# Nanobody design against a PqqD family protein

Target, a bacterial PqqD family protein: MKEIVLSDGRKAVIKEGKGRDLFWAFENATTQNEIIKMLVIRLVEIEGKPITEDELEDLPISDTINLLNEVGRLISPLSVQRPSSQ

Starting nanobody, numbered sequentially along its chain: QVQLQESGGGLVQAGGSLRLSCAASGTDISLLRMGWYRQAPGKQREWVAGIRGTGSTKYADFVKGRFTISRDNAKNTVFLQMNSLKPEDTAVYYCNRGRSGGGEGVGPWGKGTQVTVSS

Modelled complex:
Amino acid sequence: MKEIVLSDGRKAVIKEGKGRDLFWAFENATTQNEIIKMLVIRLVEIEGKPITEDELEDLPISDTINLLNEVGRLISPLSVQRPSSQ
Amino acid sequence: QVQLQESGGGLVQAGGSLRLSCAASGTDISLLRMGWYRQAPGKQREWVAGIRGTGSTKYADFVKGRFTISRDNAKNTVFLQMNSLKPEDTAVYYCNRGRSGGGEGVGPWGKGTQVTVSS
């Protein structure tokens, strides 16, 4: 479980989740890019309430990116998305 | 695996009413944007109505005032109440996740439920 503070001061909580949440995300994403978004919907609460798809999409972009990044780390330890070269 | 099952269609006289149901199994859809779509013979599938996870609703211009989309999160089900039906409403009706900004649905389409409105 991890907490972050959104840009408007609200508290977001990222739950640890279970394998069923990951498989739900796989089954509900239509593209690979949507997998993390679906997992955010399963794992994130704002002020104690589960985040809705529309709420996630309506956040300031910095808040949305922060949530996507934090949740994305749960499923990509072997494929961390960072610049590979110089 | 998410399964969406449409039901509640049938044959009805013009001016009549039907209530369509879209039951989800295997997952909780209460936080997702959902929509109803329809396809008449020989025509492209078109968006009819949408409901957001917040409960807010939108409707295509041709159905505004006659149809009401709603959801019952305890039943994991989305509904379309169709009133004042016209022969032009004859189509197969489908539910699906809605895209941000509207348009076509997101996932695979089911078999749908046939609505036939006689004049």
């Amino acid at each position: 479980m991890k907490e972050i503070v959104l840009s408007d001061g609200r508290k977001a909580v990222i739950k640890e989740g279970k394998g069923r949440d990951l498989f739900w995300a796989f089954e509900n994403a239509t593209t690979q890019n949507e997998i993390i978004k679906m997992l955010v919907i399963r794992l994130v609460e704002i002020e104690g309430k589960p985040i809705t798809e529309d709420e996630l999409e309506d956040l300031p972009i910095s808040d949305t990116i922060n949530l996507l990044n934090e949740v994305g780390r749960l499923i990509s330890p072997l494929s961390v998305q960072r610049p590979s070269s110089q | 695996q998410v399964q969406l099952q449409e039901s509640g269609g049938g044959l009805v006289q013009a001016g009549g009413s039907l209530r369509l149901s879209c039951a989800a199994s295997g997952t909780d859809i209460s936080l997702l944007r959902m929509g109803w779509y329809r396809q008449a013979p020989g025509k492209q599938r078109e968006w009819v109505a949408g409901i957001r996870g917040t409960g807010s609703t939108k409707y295509a211009d041709f159905v505004k005032g006659r149809f009401t989309i709603s959801r019952d999160n305890a039943k994991n089900t989305v509904f379309l109440q169709m009133n004042s039906l016209k022969p032009e409403d004859t189509a197969v009706y489908y539910c699906n996740r809605g895209r941000s900004g509207g348009g076509e649905g997101v996932g695979p389409w089911g078999k749908g439920t046939q609505v036939t409105v006689s004049s």

All structures and binding effects described here are computed, not measured.

## The three binding loops

What does D28→P/G53→S do to the starting nanobody?

Prediction: The design ranks lower, and no reliable binding pose emerges. Originally, D28 in CDR1 grazes target W24, while the backbone of G53 in CDR2 hydrogen-bonds to target D54. Proline may constrain CDR1 awkwardly, but the swaps cannot be judged separately here.

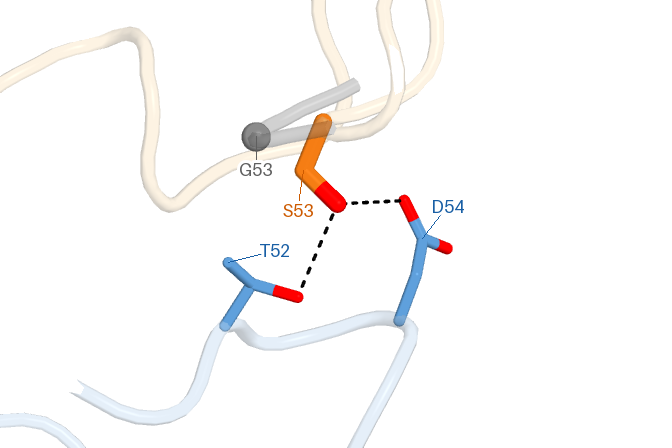
G53→S near target T52 and D54, with the old side chain gray, the new one orange and target residues blue. Each close-up shows one of several predicted models, with close polar atoms joined by dashes; the text follows the consensus of the predictions, so the two can differ.

How does L31→F/L32→H/R52→L fare?

Prediction: Computed binding goes down. The original CDR1 leucines both rest on target I41, with L31 also reaching P50 and T52. R52 in CDR2 forms salt bridges with target D54 and D58, which leucine cannot do. The new pose is too uncertain to interpret.

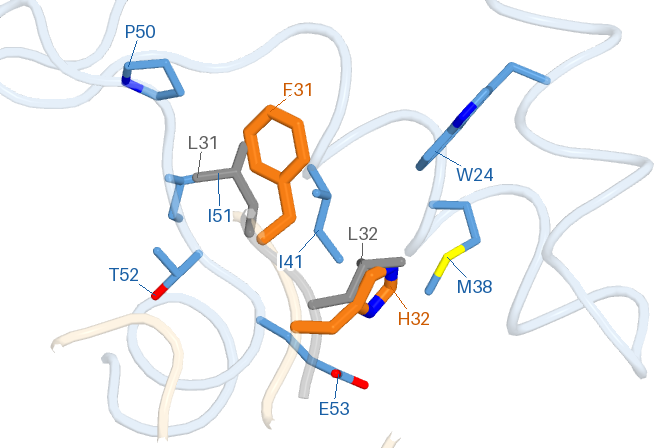
L31→F/L32→H with target residues including M38, I41, P50 and T52.

What happens with T27→V/R97→F?

Prediction: The design is inferior by the score, with no dependable pose. T27 in CDR1 originally hydrogen-bonds to target W24. R97 in CDR3 bonds to the target's N28 backbone and pairs with its E34 and E53. Neither replacement side chain can form such bonds, a plausible cost.

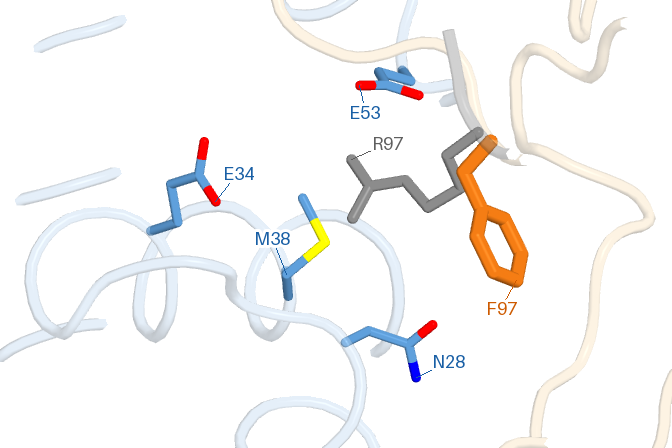
R97→F near target N28, E34, M38 and E53.

Does D28→E alone matter?

Prediction: The rank is about the same, and the start remains the running best. The longer acid brushes target R42 as well as W24, but forms no salt bridge.

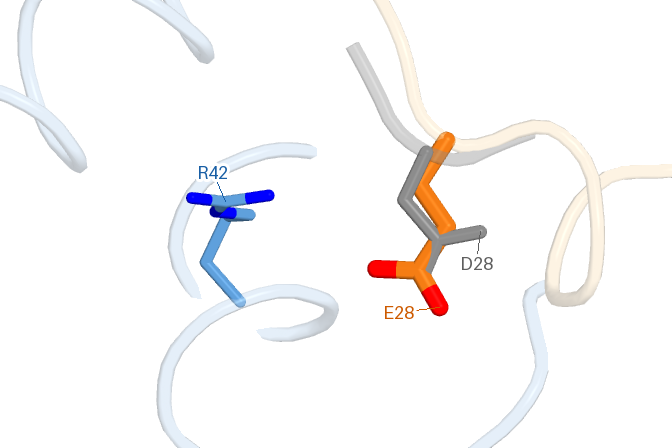
D28→E beside target R42.

What about R33→T/G53→S?

Prediction: By the model, this design is less likely to bind, and its placement is uncertain. R33 in CDR1 originally forms salt bridges with target E53, D54 and E57. Short, neutral threonine cannot replace them, which may explain the drop.

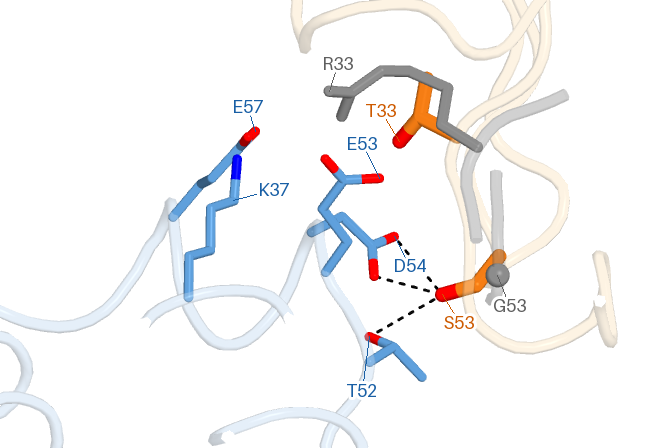
R33→T/G53→S near target K37, T52, E53, D54 and E57.

## Around target M38, I41 and the acidic helix

What follows from L32→F in CDR1?

Prediction: The design ranks far higher and becomes the running best. Leucine packs only against target I41, whereas phenylalanine also reaches M38 and E53. The broad ring probably covers this largely nonpolar patch more fully. Meanwhile, binder T27 moves its hydrogen bond from target W24 to N28.

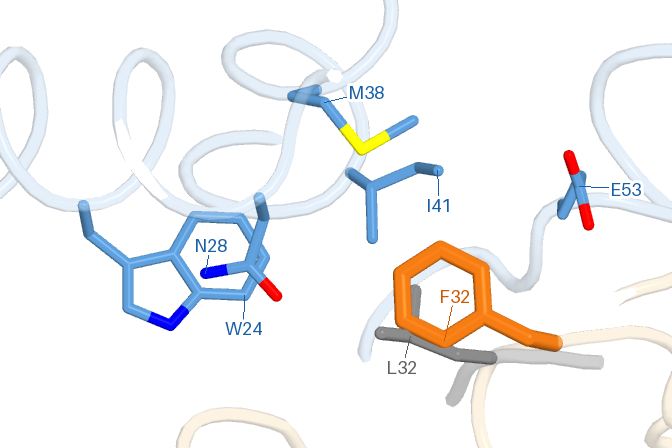
L32→F among target W24, N28, M38, I41 and E53.

With F32 in place, how does T27→S/V106→T/G107→Y compare?

Prediction: It ranks worse. S27 keeps the bond to target N28. In CDR3, position 106 loosens its contact with target T30 while Y107 settles against it. Binder V2 also leaves target N28, and binder R33 loses its salt bridge to E53, possibly outweighing the new packing.

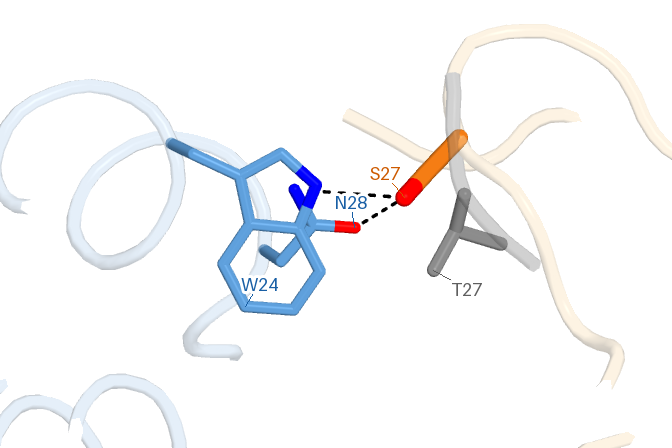
T27→S near target W24 and N28.

What does F32→L/R33→K do?

Prediction: Computed binding goes down. Leucine again touches only target I41, giving up a ring already shown to be favorable. K33 keeps the salt bridge to target E57 but merely packs against E53 and D54, so lysine may be an incomplete substitute for arginine.

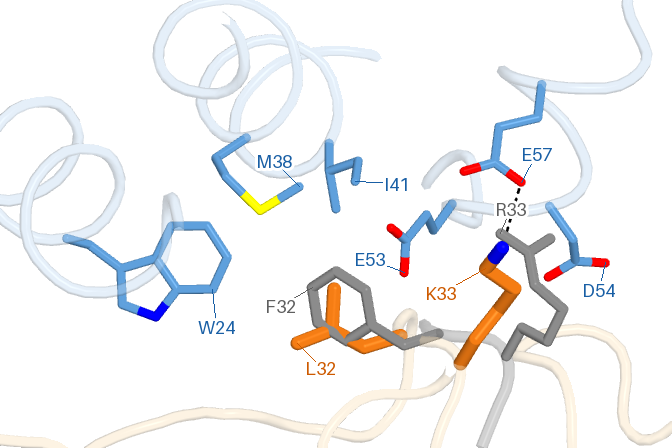
F32→L/R33→K with target residues including M38, I41, E53, D54 and E57.

And F32→Q/G53→F?

Prediction: The design is far inferior by the score and yields no trustworthy pose. Polar glutamine replaces the ring lying on target M38 and I41, while a bulky side chain replaces the glycine beside target D54. Lost packing, crowding or both could be responsible.

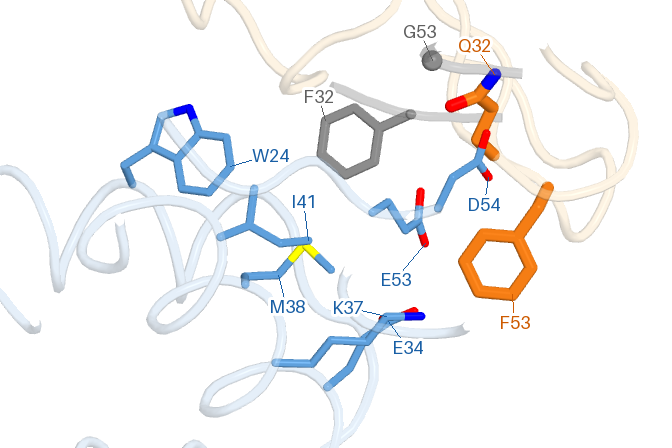
F32→Q/G53→F with target residues including M38, I41, E53 and D54.

How does S30→R/R33→S/S100→D turn out?

Prediction: It ranks much lower. Position 30 in CDR1 still only grazes target T52. S33 trades arginine's salt bridges for a hydrogen bond to target D54, and D100 in CDR3 brings negative charge near that same acid. A poorer charge match probably outweighs a new salt bridge between binder R99 and target E34.

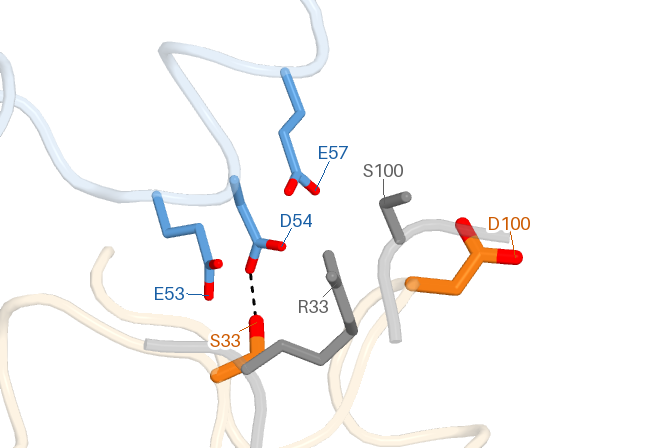
R33→S/S100→D near target E53, D54 and E57.

What is the effect of F32→Y/S100→H?

Prediction: The model finds this design less likely to bind. Tyrosine keeps phenylalanine's contacts, and H100 hydrogen-bonds to target E57, which serine barely reaches. Binder T27 loses its bond to target N28, though the backbone of V2 gains one. These contacts do not clearly explain the decline.

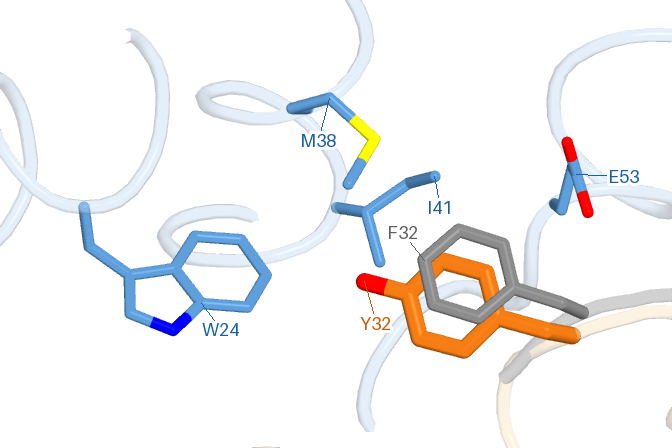
F32→Y among target W24, M38, I41 and E53.

## Target N28, T30, T52 and the interface rim

What does G53→S/V106→D bring?

Prediction: The design is superior by the score and is the new running best. S53 keeps the backbone bond to target D54, adds hydrogen bonds to T52 and D54, and packs against T52. D106 adds a hydrogen bond to target T30.

These gains apparently outweigh D106's closeness to target E34 and E53, and binder R97's loss of salt bridges to both. G53→S also appears in two lower-ranked designs, so its companion swaps or the presence of F32 probably matter.

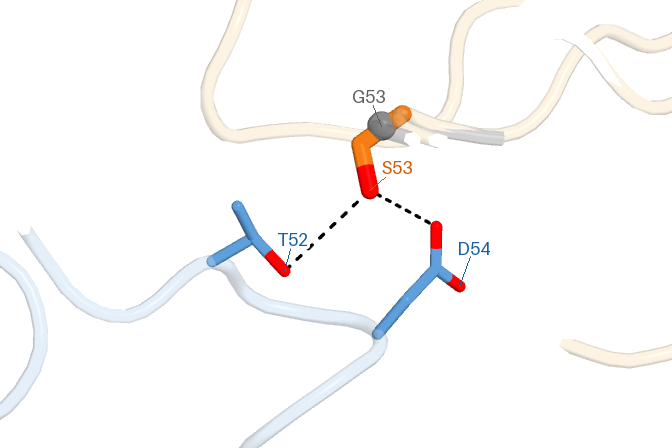
G53→S beside target T52 and D54.

How does G26→S/T27→Q in CDR1 compare?

Prediction: It ranks lower. Q27 still hydrogen-bonds to target N28, but position 26 loses its backbone bond to that residue. Binder D106 also loses its bond to target T30. Glycine may permit a backbone shape that serine disfavors.

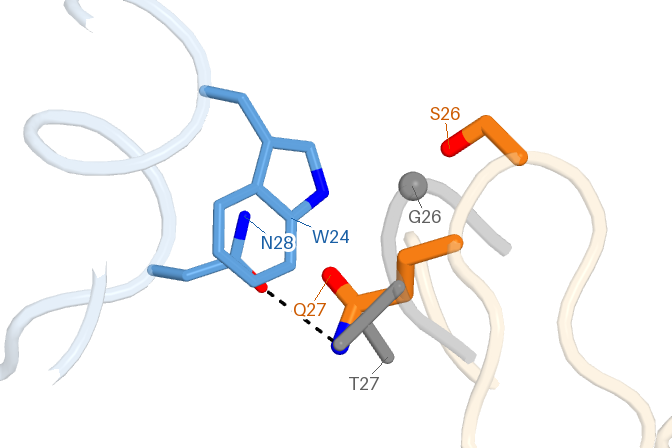
G26→S/T27→Q near target W24 and N28.

What comes of D28→I/G103→R?

Prediction: Computed binding goes up, and both swaps are kept. Neither old residue has a stable target contact. I28 only skims target R42, and R103 in CDR3 makes no lasting contact. Binder S100 gains a hydrogen bond to target E57. A more positive nanobody may suit this acidic surface, but the cause is uncertain.

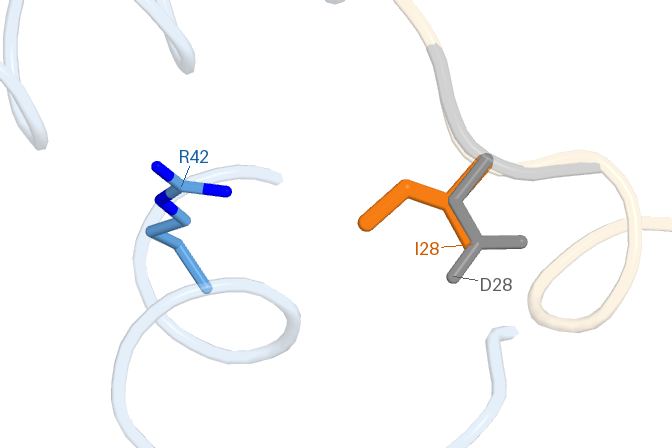
D28→I beside target R42.

Does I29→V in CDR1 make a difference?

Prediction: The rank hardly moves, so I29 stays. Neither side chain makes steady contact with the target. Binder R52 loses its salt bridge to target D58 at no evident cost.

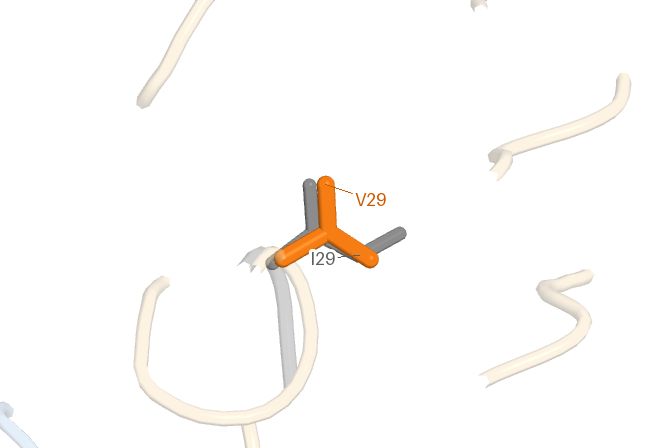
I29→V, with no target residue close enough to draw.

How does T54→S/K58→D/G98→V perform?

Prediction: The design ranks better and becomes the running best. Binder positions 54 and 58 in CDR2 make no steady contact before or after, and position 98 in CDR3 loses a faint touch on target E53. Binder R52 loses its salt bridge to target D58, and S53 its hydrogen bond to T52. The contacts leave this gain unexplained.

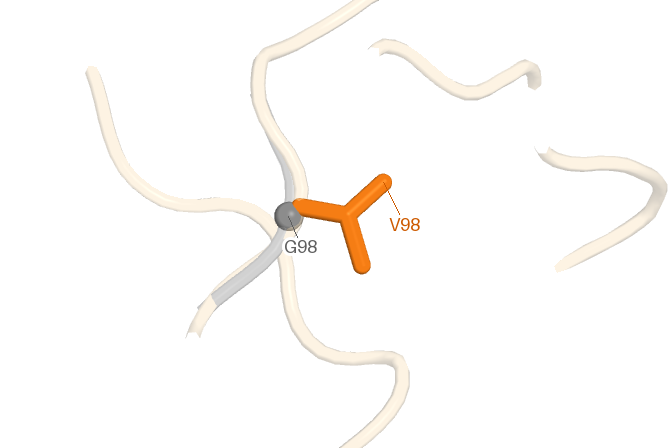
G98→V, with no target residue close enough to draw.

What happens with G26→E/D106→T?

Prediction: By the model, the design is far less likely to bind. E26 hydrogen-bonds to target W24, but both it and binder T27 let go of target N28. T106 packs against target T30 without aspartate's hydrogen bond. These losses seem to outweigh relief from like charges and new bonds from binder S100 to target K37 and E53.

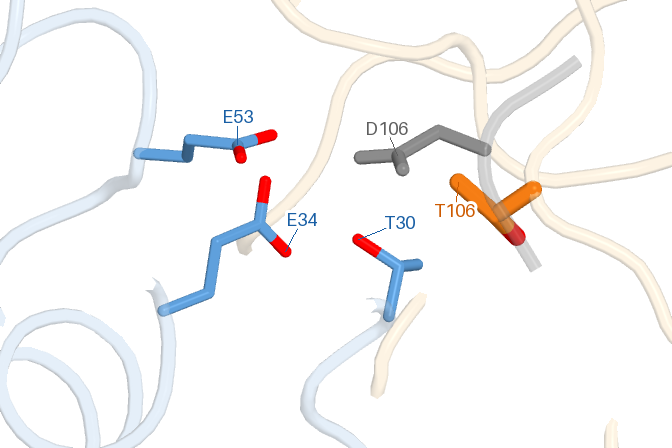
D106→T near target T30, E34 and E53.

## The whole interface

The overall best carries D28→I/L32→F/G53→S/T54→S/K58→D/G98→V/G103→R/V106→D. It ranks far above the start, and its interface is predicted with confidence.

Final nanobody: QVQLQESGGGLVQAGGSLRLSCAASGTIISLFRMGWYRQAPGKQREWVAGIRSSGSTDYADFVKGRFTISRDNAKNTVFLQMNSLKPEDTAVYYCNRVRSGGREGDGPWGKGTQVTVSS

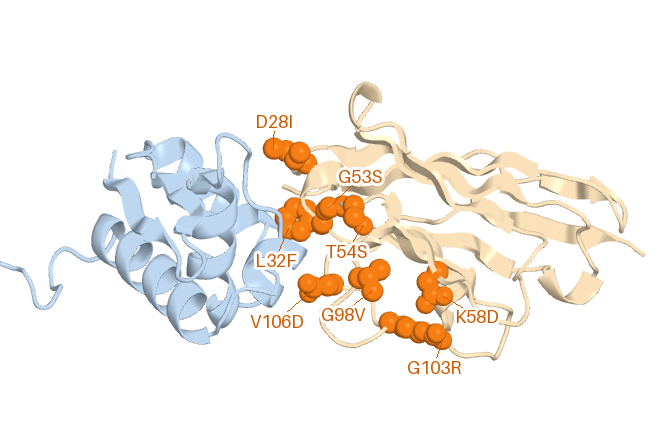
The final complex, with the target pale blue, the binder pale orange and side chains that differ from the start as orange spheres.

The predictions most clearly favor phenylalanine at binder position 32, the only improvement traced to a single swap. In the final model it lies against target W24, M38 and E53, while neighboring L31 covers I41 and T52 and bonds backbone to backbone with E53.

They also favor positive charge facing the acidic helix. Binder R33 pairs with target E53, D54 and E57, and binder R52 with D54. Small polar side chains suit the edges, with binder S53 against target T52, S100 bonded to E57 and D106 bonded to T30. Target N28 is held by binder G26, T27, V2 and R97.

The predictions argue against shrinking F32 or making it more polar, replacing the arginines at 33, 52 or 97, putting bulk at 53, or disturbing G26 and T27. Those cautions come largely from combined swaps, so they are less certain than the preference for phenylalanine over leucine at 32.